Antibody variants against a LuxR-type helix-turn-helix protein

The surface covered by this antibody Fv was a patch of helices and adjoining loops on an HTH luxR-type domain-containing protein from Rhizobiaceae. All structures and binding changes came from computer assessment of predicted interfaces, not from measurement.

Here was the target: MSSENDLSPLPALTEIEKRCLELAANGRTPADIVLETDIAMTRVTDAICSAIEKLGARNITGAITRAARLRLI

And here was the starting design: VH: QVQLVQSGAEVKKPGASVKVSCKASGYTLTDDYMHWVRQAPGQGLEWMGRILVAAGITKYAPRLQDRVTMTRDTSTSTVYMELSSLRSEDTAVYYCARDSTSEDFYWGQGTTVTVSS VL: DVVMTQSPLSLPVTLGQPASISCKSSQSSTNFWIMIYVNWFQQRPGQSPRRLIYWISNRDSGVPDRFSGSGSGTDFTLKISRVEAEDVGVYYCMQMKGMTATFGQGTRLEIK

Folding the sequences together gives this model.
């Protein structure tokens, strides 16, 4: 029996995390996100890192893929 | 005003464990990271690890990963750091610290842990 | 692993003169999503550390304008334009990368 903690409820993404992932999924860089939103770079960076961890991904590409598959974005 | 209040000083024997608490007041811990940093007498700051409070997800400094555990209790706005198999070189002041990004940076008052025979 | 190298480790300064502290990272950013940035902290004797500078060059609230930060790539600098008696303490750079932190060794600033 595998340790399938993957079946546990996912930690919730914040609105900032969802917004940053959505923009990243549409080809935005961190600098683009800062310019298009009123979110400081430090918050954008933290949100992306937090979202990657919450989704159990290895990187931003994996996080975007999982978020899309789970319809979180 | 947000404050981080840590538990009191501890004296331990080698081989024991210590668990230090860090309680946030004036703010509910949600989607922030809480770091733990220690400082041995006369020495510099050493990052021990951090916890993503909302999810309970941790990362630890490689030197300490076999002995440190960080947990949280979101209902009481408290995080914990436990260090096991204590040695004399673990004698230090232990700080919790929260980086509020573009806001103020908060440090706890420190908890002195003394490990002696 | 990241190593942050501070210099000098001891910095005696005449009151009213400028001071400069260097911090060098063993790594530079190779991924713009996992940004490497530097904060600077001051620790006065007997106190918890206090953040002075975040994200390389932004002063925290209440930090005097005689403190400034700069740098890019792997090289970062904290400057104090005119040292005052209250500036005595130890200064640390801290690199943040992917939610992990690494401190420099600290620079002890003293009035000579």

I'll mark the antibody's heavy and light chains H: and L:, and leave target residues unprefixed. Numbering is sequential along each chain. Every trial began from the best design so far, the incumbent, and was compared with it.

Trial 1. Let's begin with H:A55K and L:W33N. The alanine touched Pro11, while the tryptophan lay among Ala24, Arg28, Thr29, Pro30, Ile33, Ile48 and Ile60. With these substitutions, the binder's predicted hold loosened sharply. No reliable bound arrangement emerged. Small, polar asparagine probably could not fill that largely nonpolar pocket, though the lysine may also have contributed.

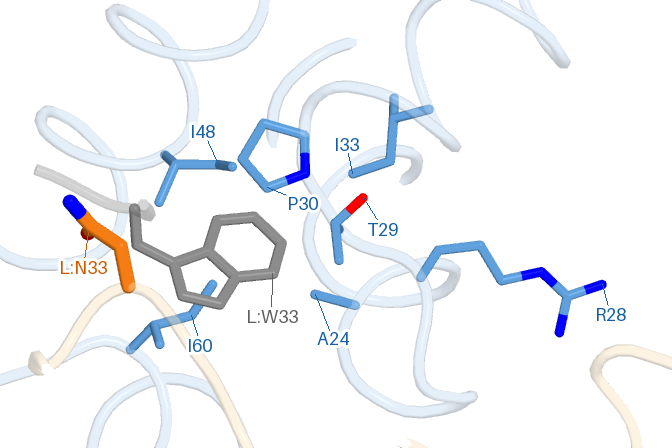
L:W33N, with the old side chain gray, the new one orange, and target residues including Pro30, Ile33 and Ile48 blue. Throughout, dashed lines are the polar contacts of just the one model drawn; the description keeps to bonds found in a majority of the models.

Trial 2. Next came H:A54S and L:M35P. The alanine had no lasting partner, and the methionine only grazed Thr45. On a quick computational pass, the pair seemed to help binding, and it entered the incumbent. The serine brushed Lys54 and the proline rested against Thr45. Proline may also have steadied its loop, but either substitution could have been responsible.

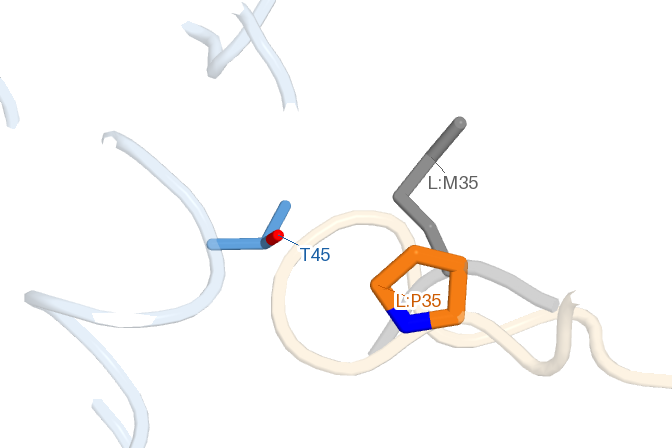
L:M35P beside the target's Thr45.

Trial 3. H:E103Q changed a glutamate hydrogen-bonded to Thr42, and L:W33I changed the pocket tryptophan. Where these were made, predicted affinity fell steeply. The antibody could not be placed with confidence. Isoleucine is nonpolar but lacks a broad ring, so perhaps greasiness alone was insufficient, although the heavy-chain substitution clouded that reading.

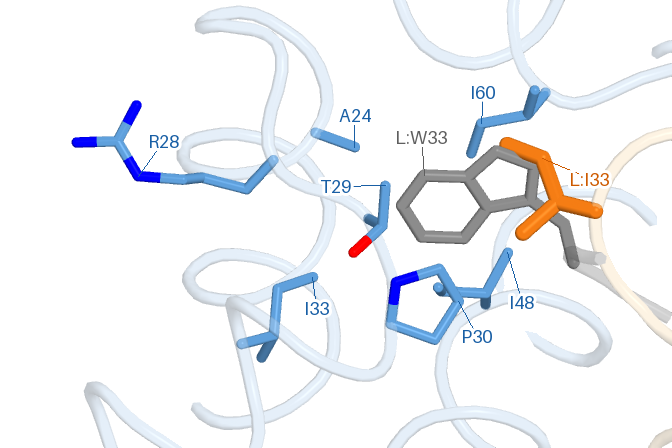
L:W33I with target residues including Ala24, Ile48 and Ile60.

Trial 4. H:G56S, at a glycine without a regular contact, accompanied L:W33H in the same pocket. With both, the modelled grip weakened greatly. No trustworthy complex resulted. Histidine is aromatic, but was probably too small and polar to stand in for tryptophan; replacing glycine might also have strained its loop.

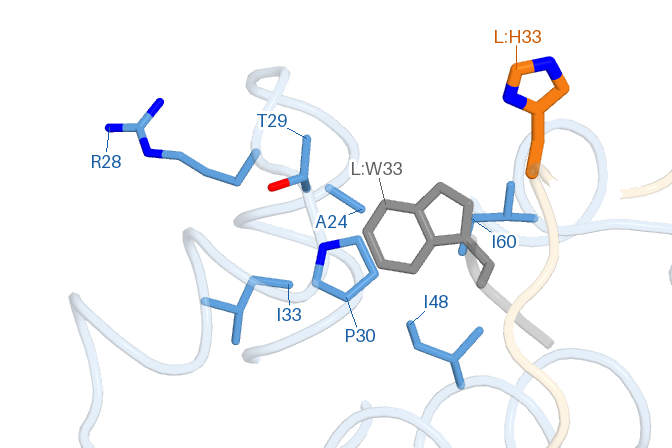
L:W33H laid onto the earlier design's pose, near Pro30, Ile33 and Ile48.

Trial 5. Now to the third heavy-chain loop, with H:T101H and H:E103D. The threonine skimmed Arg43, and the glutamate hydrogen-bonded to Thr42. At a glance, the prediction looked binding-neutral, so the incumbent stayed. Histidine lay against Arg43 and Asp46, while the shorter aspartate lost Thr42. Elsewhere, H:Leu52 met Ser50 and L:Ile34 met Cys49. Gains and losses may have cancelled.

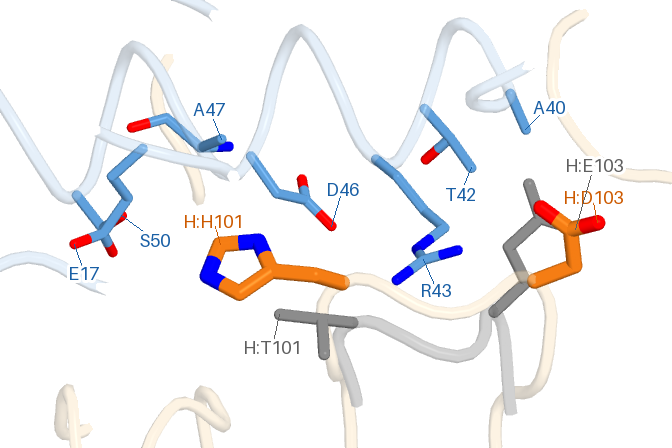
H:T101H and H:E103D with target residues including Thr42, Arg43 and Asp46.

Trial 6. H:T101H again replaced the threonine near Arg43, this time alongside L:F32H, whose phenylalanine leaned on Pro30. Where this pair was introduced, computed affinity climbed, and both were carried forward. H:His101 pressed against Arg43 and Asp46, hydrogen-bonded to Asp46 and made a backbone hydrogen bond with Thr42. L:His32 kept Pro30, and L:Ile34 reached Cys49. The new hydrogen bonds plausibly helped, though neither substitution was tested alone.

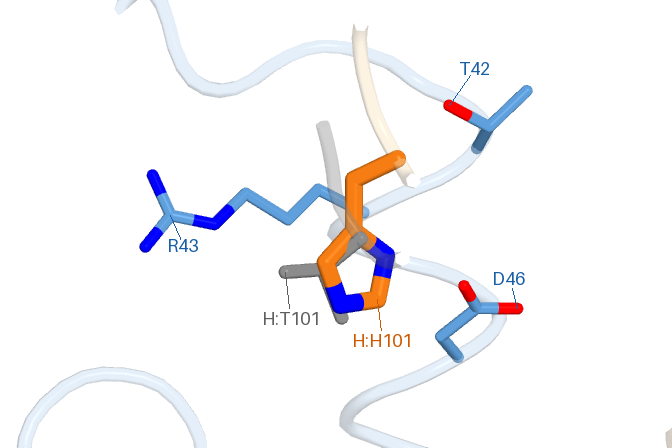
H:T101H near Thr42, Arg43 and Asp46, with the old binder laid onto the new pose.

Trial 7. H:R50K exchanged an arginine salt-bridged to Glu53, and H:S54T a serine just touching Lys54. With these, the predicted hold slackened drastically. No dependable placement was found. Lysine kept the charge, so arginine's reach and forked hydrogen-bonding group may have mattered, or the branched threonine may have fitted poorly.

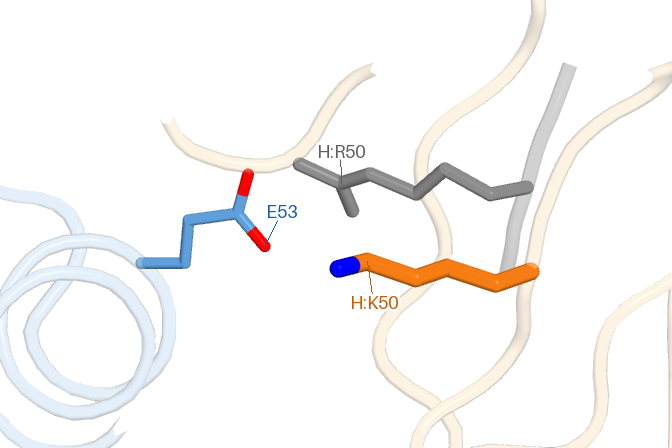
H:R50K beside the target's Glu53.

Trial 8. L:H32I replaced the histidine on Pro30, and L:A101L an alanine with no settled contact. A quick look suggested no real change in computed binding, and neither was kept. Isoleucine touched both Thr29 and Pro30, while leucine found no partner. The added contact apparently counted for little.

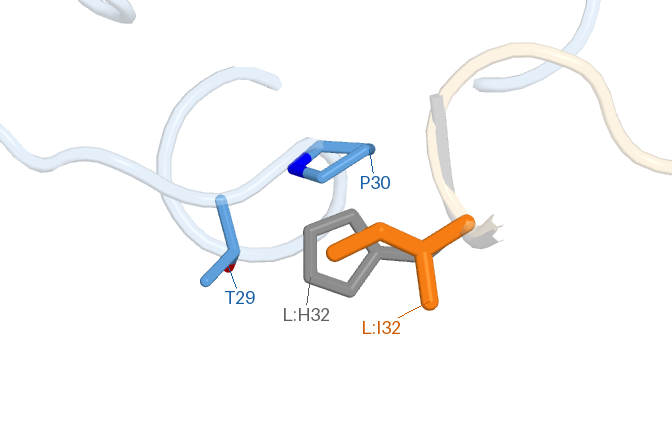
L:H32I with the target's Thr29 and Pro30.

Trial 9. Consider L:W33K and L:M99E, replacing the pocket tryptophan and a methionine lying against Asp46 and Cys49. Where both were made, expected affinity plunged. The bound arrangement was too uncertain to read. Burying lysine among nonpolar residues would probably be costly, as would bringing glutamate close to Asp46.

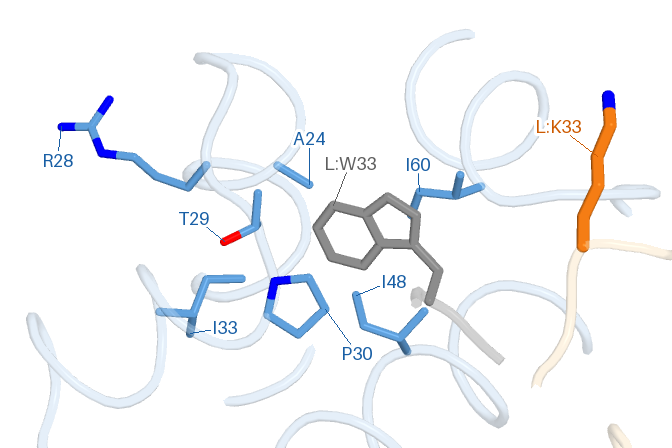
L:W33K laid onto the earlier design's pose, near Ile33, Ile48 and Ile60.

Trial 10. H:Y33R and H:R50D altered two partners of Glu53. The arginine had formed a salt bridge to it; the tyrosine had hydrogen-bonded to it and to the backbone of Ser50, against which it also rested. With this exchange, the modelled hold loosened. H:Arg33 took over the salt bridge, and H:Asp50 engaged nothing steadily. H:Ile57 gained Lys54 and L:Met99 gained Glu53, while L:Ile34 lost Cys49. A relocated bridge apparently could not replace the original pair.

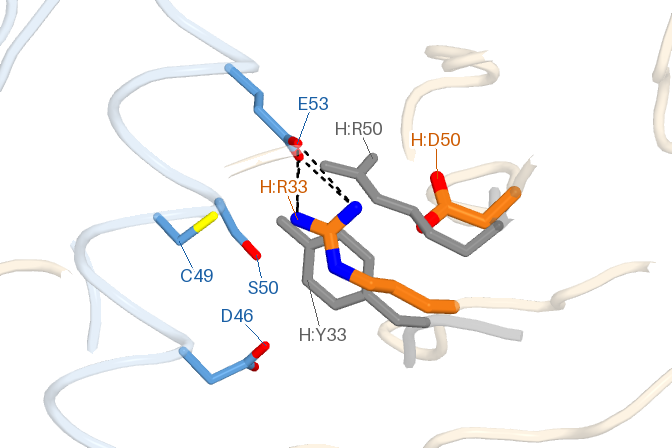
H:Y33R and H:R50D with Asp46, Cys49, Ser50 and Glu53.

Trial 11. H:R50G and L:W33V changed the arginine facing Glu53 and the tryptophan in the pocket. In brief, the combination seemed to hurt predicted binding badly. No convincing complex appeared. Glycine cannot form a salt bridge and valine would leave much of the pocket empty, so either might have sufficed.

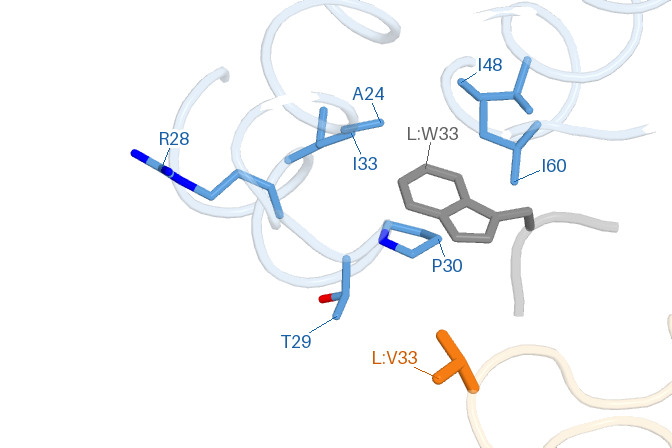
L:W33V laid onto the earlier design's pose, near Ala24, Pro30 and Ile48.

Trial 12. Then came H:D31W and H:R50H. The aspartate formed a salt bridge with Lys54, though it sat near the like-charged Glu17; the arginine paired with Glu53. Where these were replaced, computed affinity dropped a long way. Tryptophan found no stable contact, and histidine offered Glu53 a hydrogen bond. Losing the charge pairs probably outweighed any relief near Glu17.

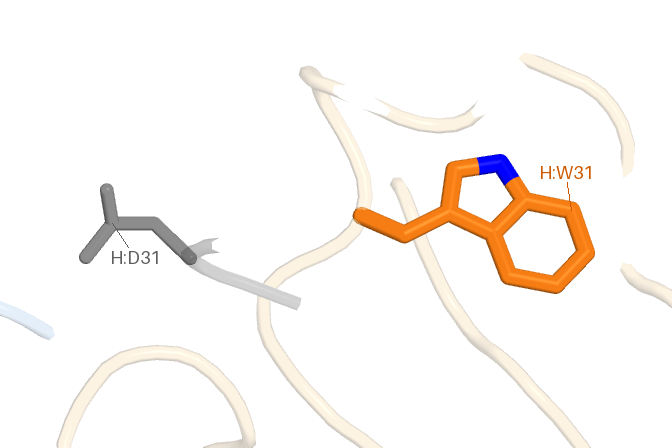
H:D31W, with the old binder laid onto the new pose and no target residue near enough to draw.

Trial 13. H:E103D shortened a glutamate that had no persistent contact in this incumbent, and L:H32P replaced the histidine on Pro30. With them, the predicted hold was essentially unchanged, and the incumbent stood. Aspartate stayed unengaged, proline kept Pro30, and L:Ile34 lost Cys49. Light-chain position 32 appeared tolerant of quite different shapes.

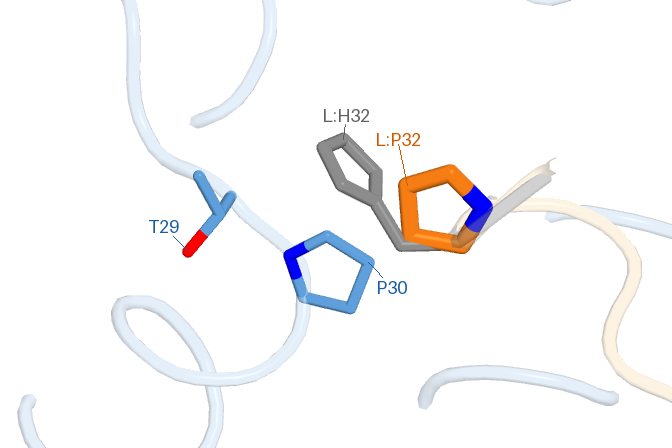
L:H32P with the target's Thr29 and Pro30.

Trial 14. L:H32I returned at the Pro30 contact, joined by L:M99F at the methionine touching Asp46 and Cys49. On a quick reading, these seemed to help modelled binding, giving a new incumbent. Isoleucine added Thr29, phenylalanine retained the methionine's partners, and H:His101 lost Arg43. Since L:H32I had been part of a neutral pair in trial 8, the aromatic ring was the likelier contributor, perhaps through a closer fit.

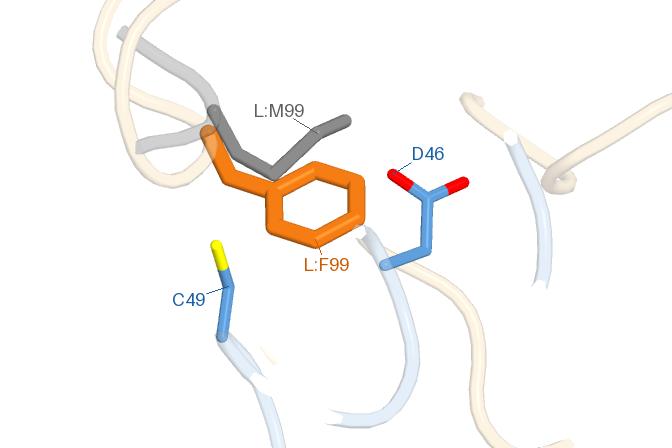
L:M99F beside the target's Asp46 and Cys49.

Trial 15. L:W55F replaced a tryptophan spanning Met41, Thr42 and Thr45, and L:F99V the phenylalanine on Asp46 and Cys49. Where these went in, predicted affinity slipped. L:Phe55 no longer reached Thr45, and L:Val99 touched only Cys49. H:Tyr33 regained Ser50 and H:His101 regained Arg43, but H:Asp99 now sat near Asp46. Reduced coverage and repulsion between those acids were both plausible causes.

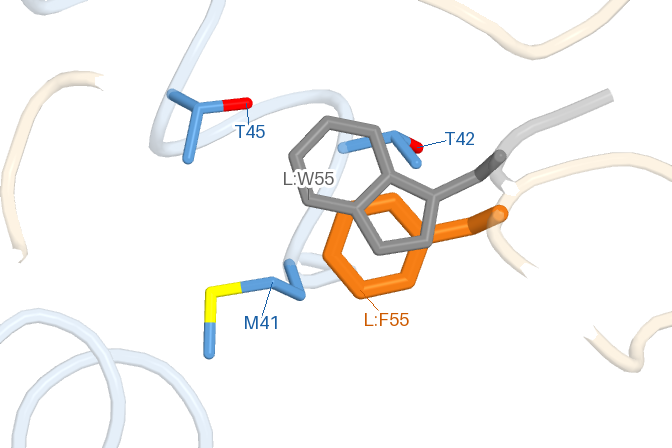
L:W55F with Met41, Thr42 and Thr45.

Trial 16. H:Y33G and L:P35A replaced the tyrosine hydrogen-bonded to Glu53 and the proline against Thr45. With this pair, the computed hold loosened severely. Alanine still met Thr45, but glycine had no partner, and H:Arg50 lost its bridge to Glu53. L:Phe99 traded Asp46 for Glu53, and L:Ile34 left Cys49. The tyrosine may therefore have helped position the neighbouring salt bridge, though losing proline's rigidity could also have mattered.

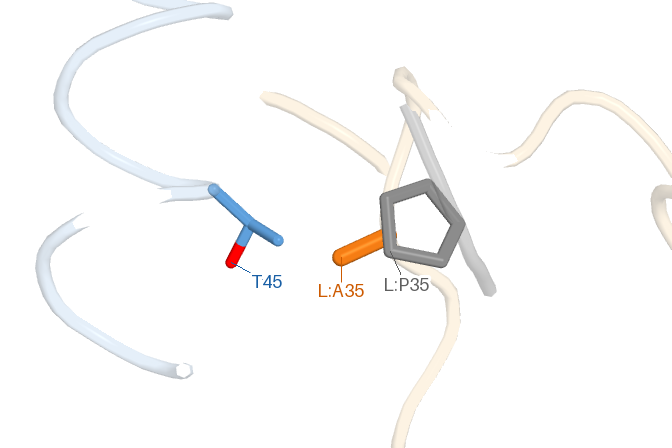
L:P35A beside the target's Thr45.

Trial 17. H:D99R reversed the charge of an aspartate lacking a steady partner, while L:F99M restored methionine where phenylalanine touched Asp46 and Cys49. In short, the pair seemed to improve predicted binding and joined the incumbent. H:Arg99 formed a salt bridge with Asp46, and L:Met99 touched only Cys49. H:Tyr33 and H:Leu52 settled against Ser50, the tyrosine also hydrogen-bonding to its backbone, while H:His101 stopped leaning on Asp46 and L:Ile34 on Cys49. The new charge pair was a likely explanation, though it was not isolated.

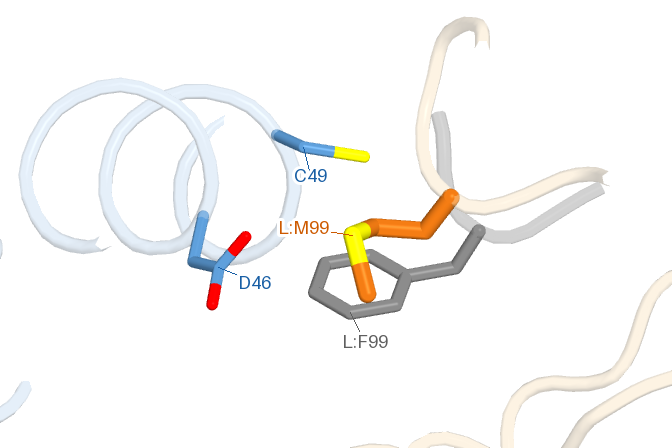
L:F99M with the target's Asp46 and Cys49.

Trial 18. H:E103D shortened a glutamate that now rested on Thr42 and hydrogen-bonded to it; H:F105N replaced a phenylalanine with no consistent target contact. Where both were made, expected affinity declined. Neither new residue engaged the target steadily. Aspartate probably fell short of Thr42, but it had appeared in neutral pairs earlier, so the phenylalanine may also have been supporting the loop.

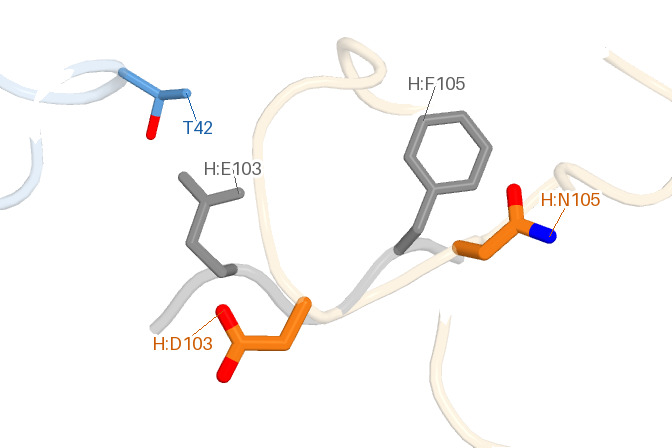
H:E103D and H:F105N with the target's Thr42.

So the best design overall was that of trial 17, predicted to bind far better than the start, with a confidently modelled interface. It differed from the start by H:A54S, H:D99R, H:T101H, L:F32I and L:M35P.

Here was its sequence: VH: QVQLVQSGAEVKKPGASVKVSCKASGYTLTDDYMHWVRQAPGQGLEWMGRILVSAGITKYAPRLQDRVTMTRDTSTSTVYMELSSLRSEDTAVYYCARRSHSEDFYWGQGTTVTVSS VL: DVVMTQSPLSLPVTLGQPASISCKSSQSSTNIWIPIYVNWFQQRPGQSPRRLIYWISNRDSGVPDRFSGSGSGTDFTLKISRVEAEDVGVYYCMQMKGMTATFGQGTRLEIK

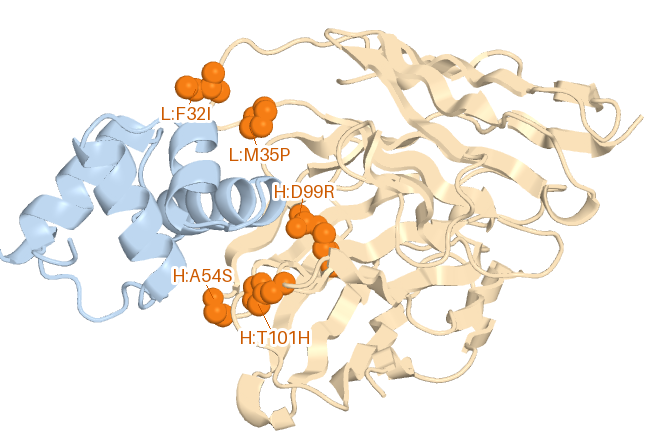
The whole final complex, with the target pale blue, the binder pale orange and side chains that differ from the start as orange spheres.

What, then, did this target want? Substitutions always came in pairs, so each preference is an inference. The predictions favored a large aromatic side chain, L:Trp33, in the pocket lined by Pro30, Ile33, Ile48 and Ile60. They also favored H:Tyr33 and H:Arg50 together at Glu53, supplying a hydrogen bond and a salt bridge. Every variant that replaced one of those binder residues fared worse.

Around them, the predictions favored opposite charges, with H:Asp31 facing Lys54 and H:Arg99 facing Asp46, and side chains with enough reach: L:Trp55 across Met41, Thr42 and Thr45, H:His101 beside Arg43, and possibly H:Glu103 at Thr42. Proline suited light-chain position 35, methionine or phenylalanine suited light-chain position 99 against Cys49, and light-chain position 32 accepted several shapes. What the predictions argued against was putting smaller or charged residues in the tryptophan's pocket, bringing acids close to Asp46, or breaking up the partnership around Glu53.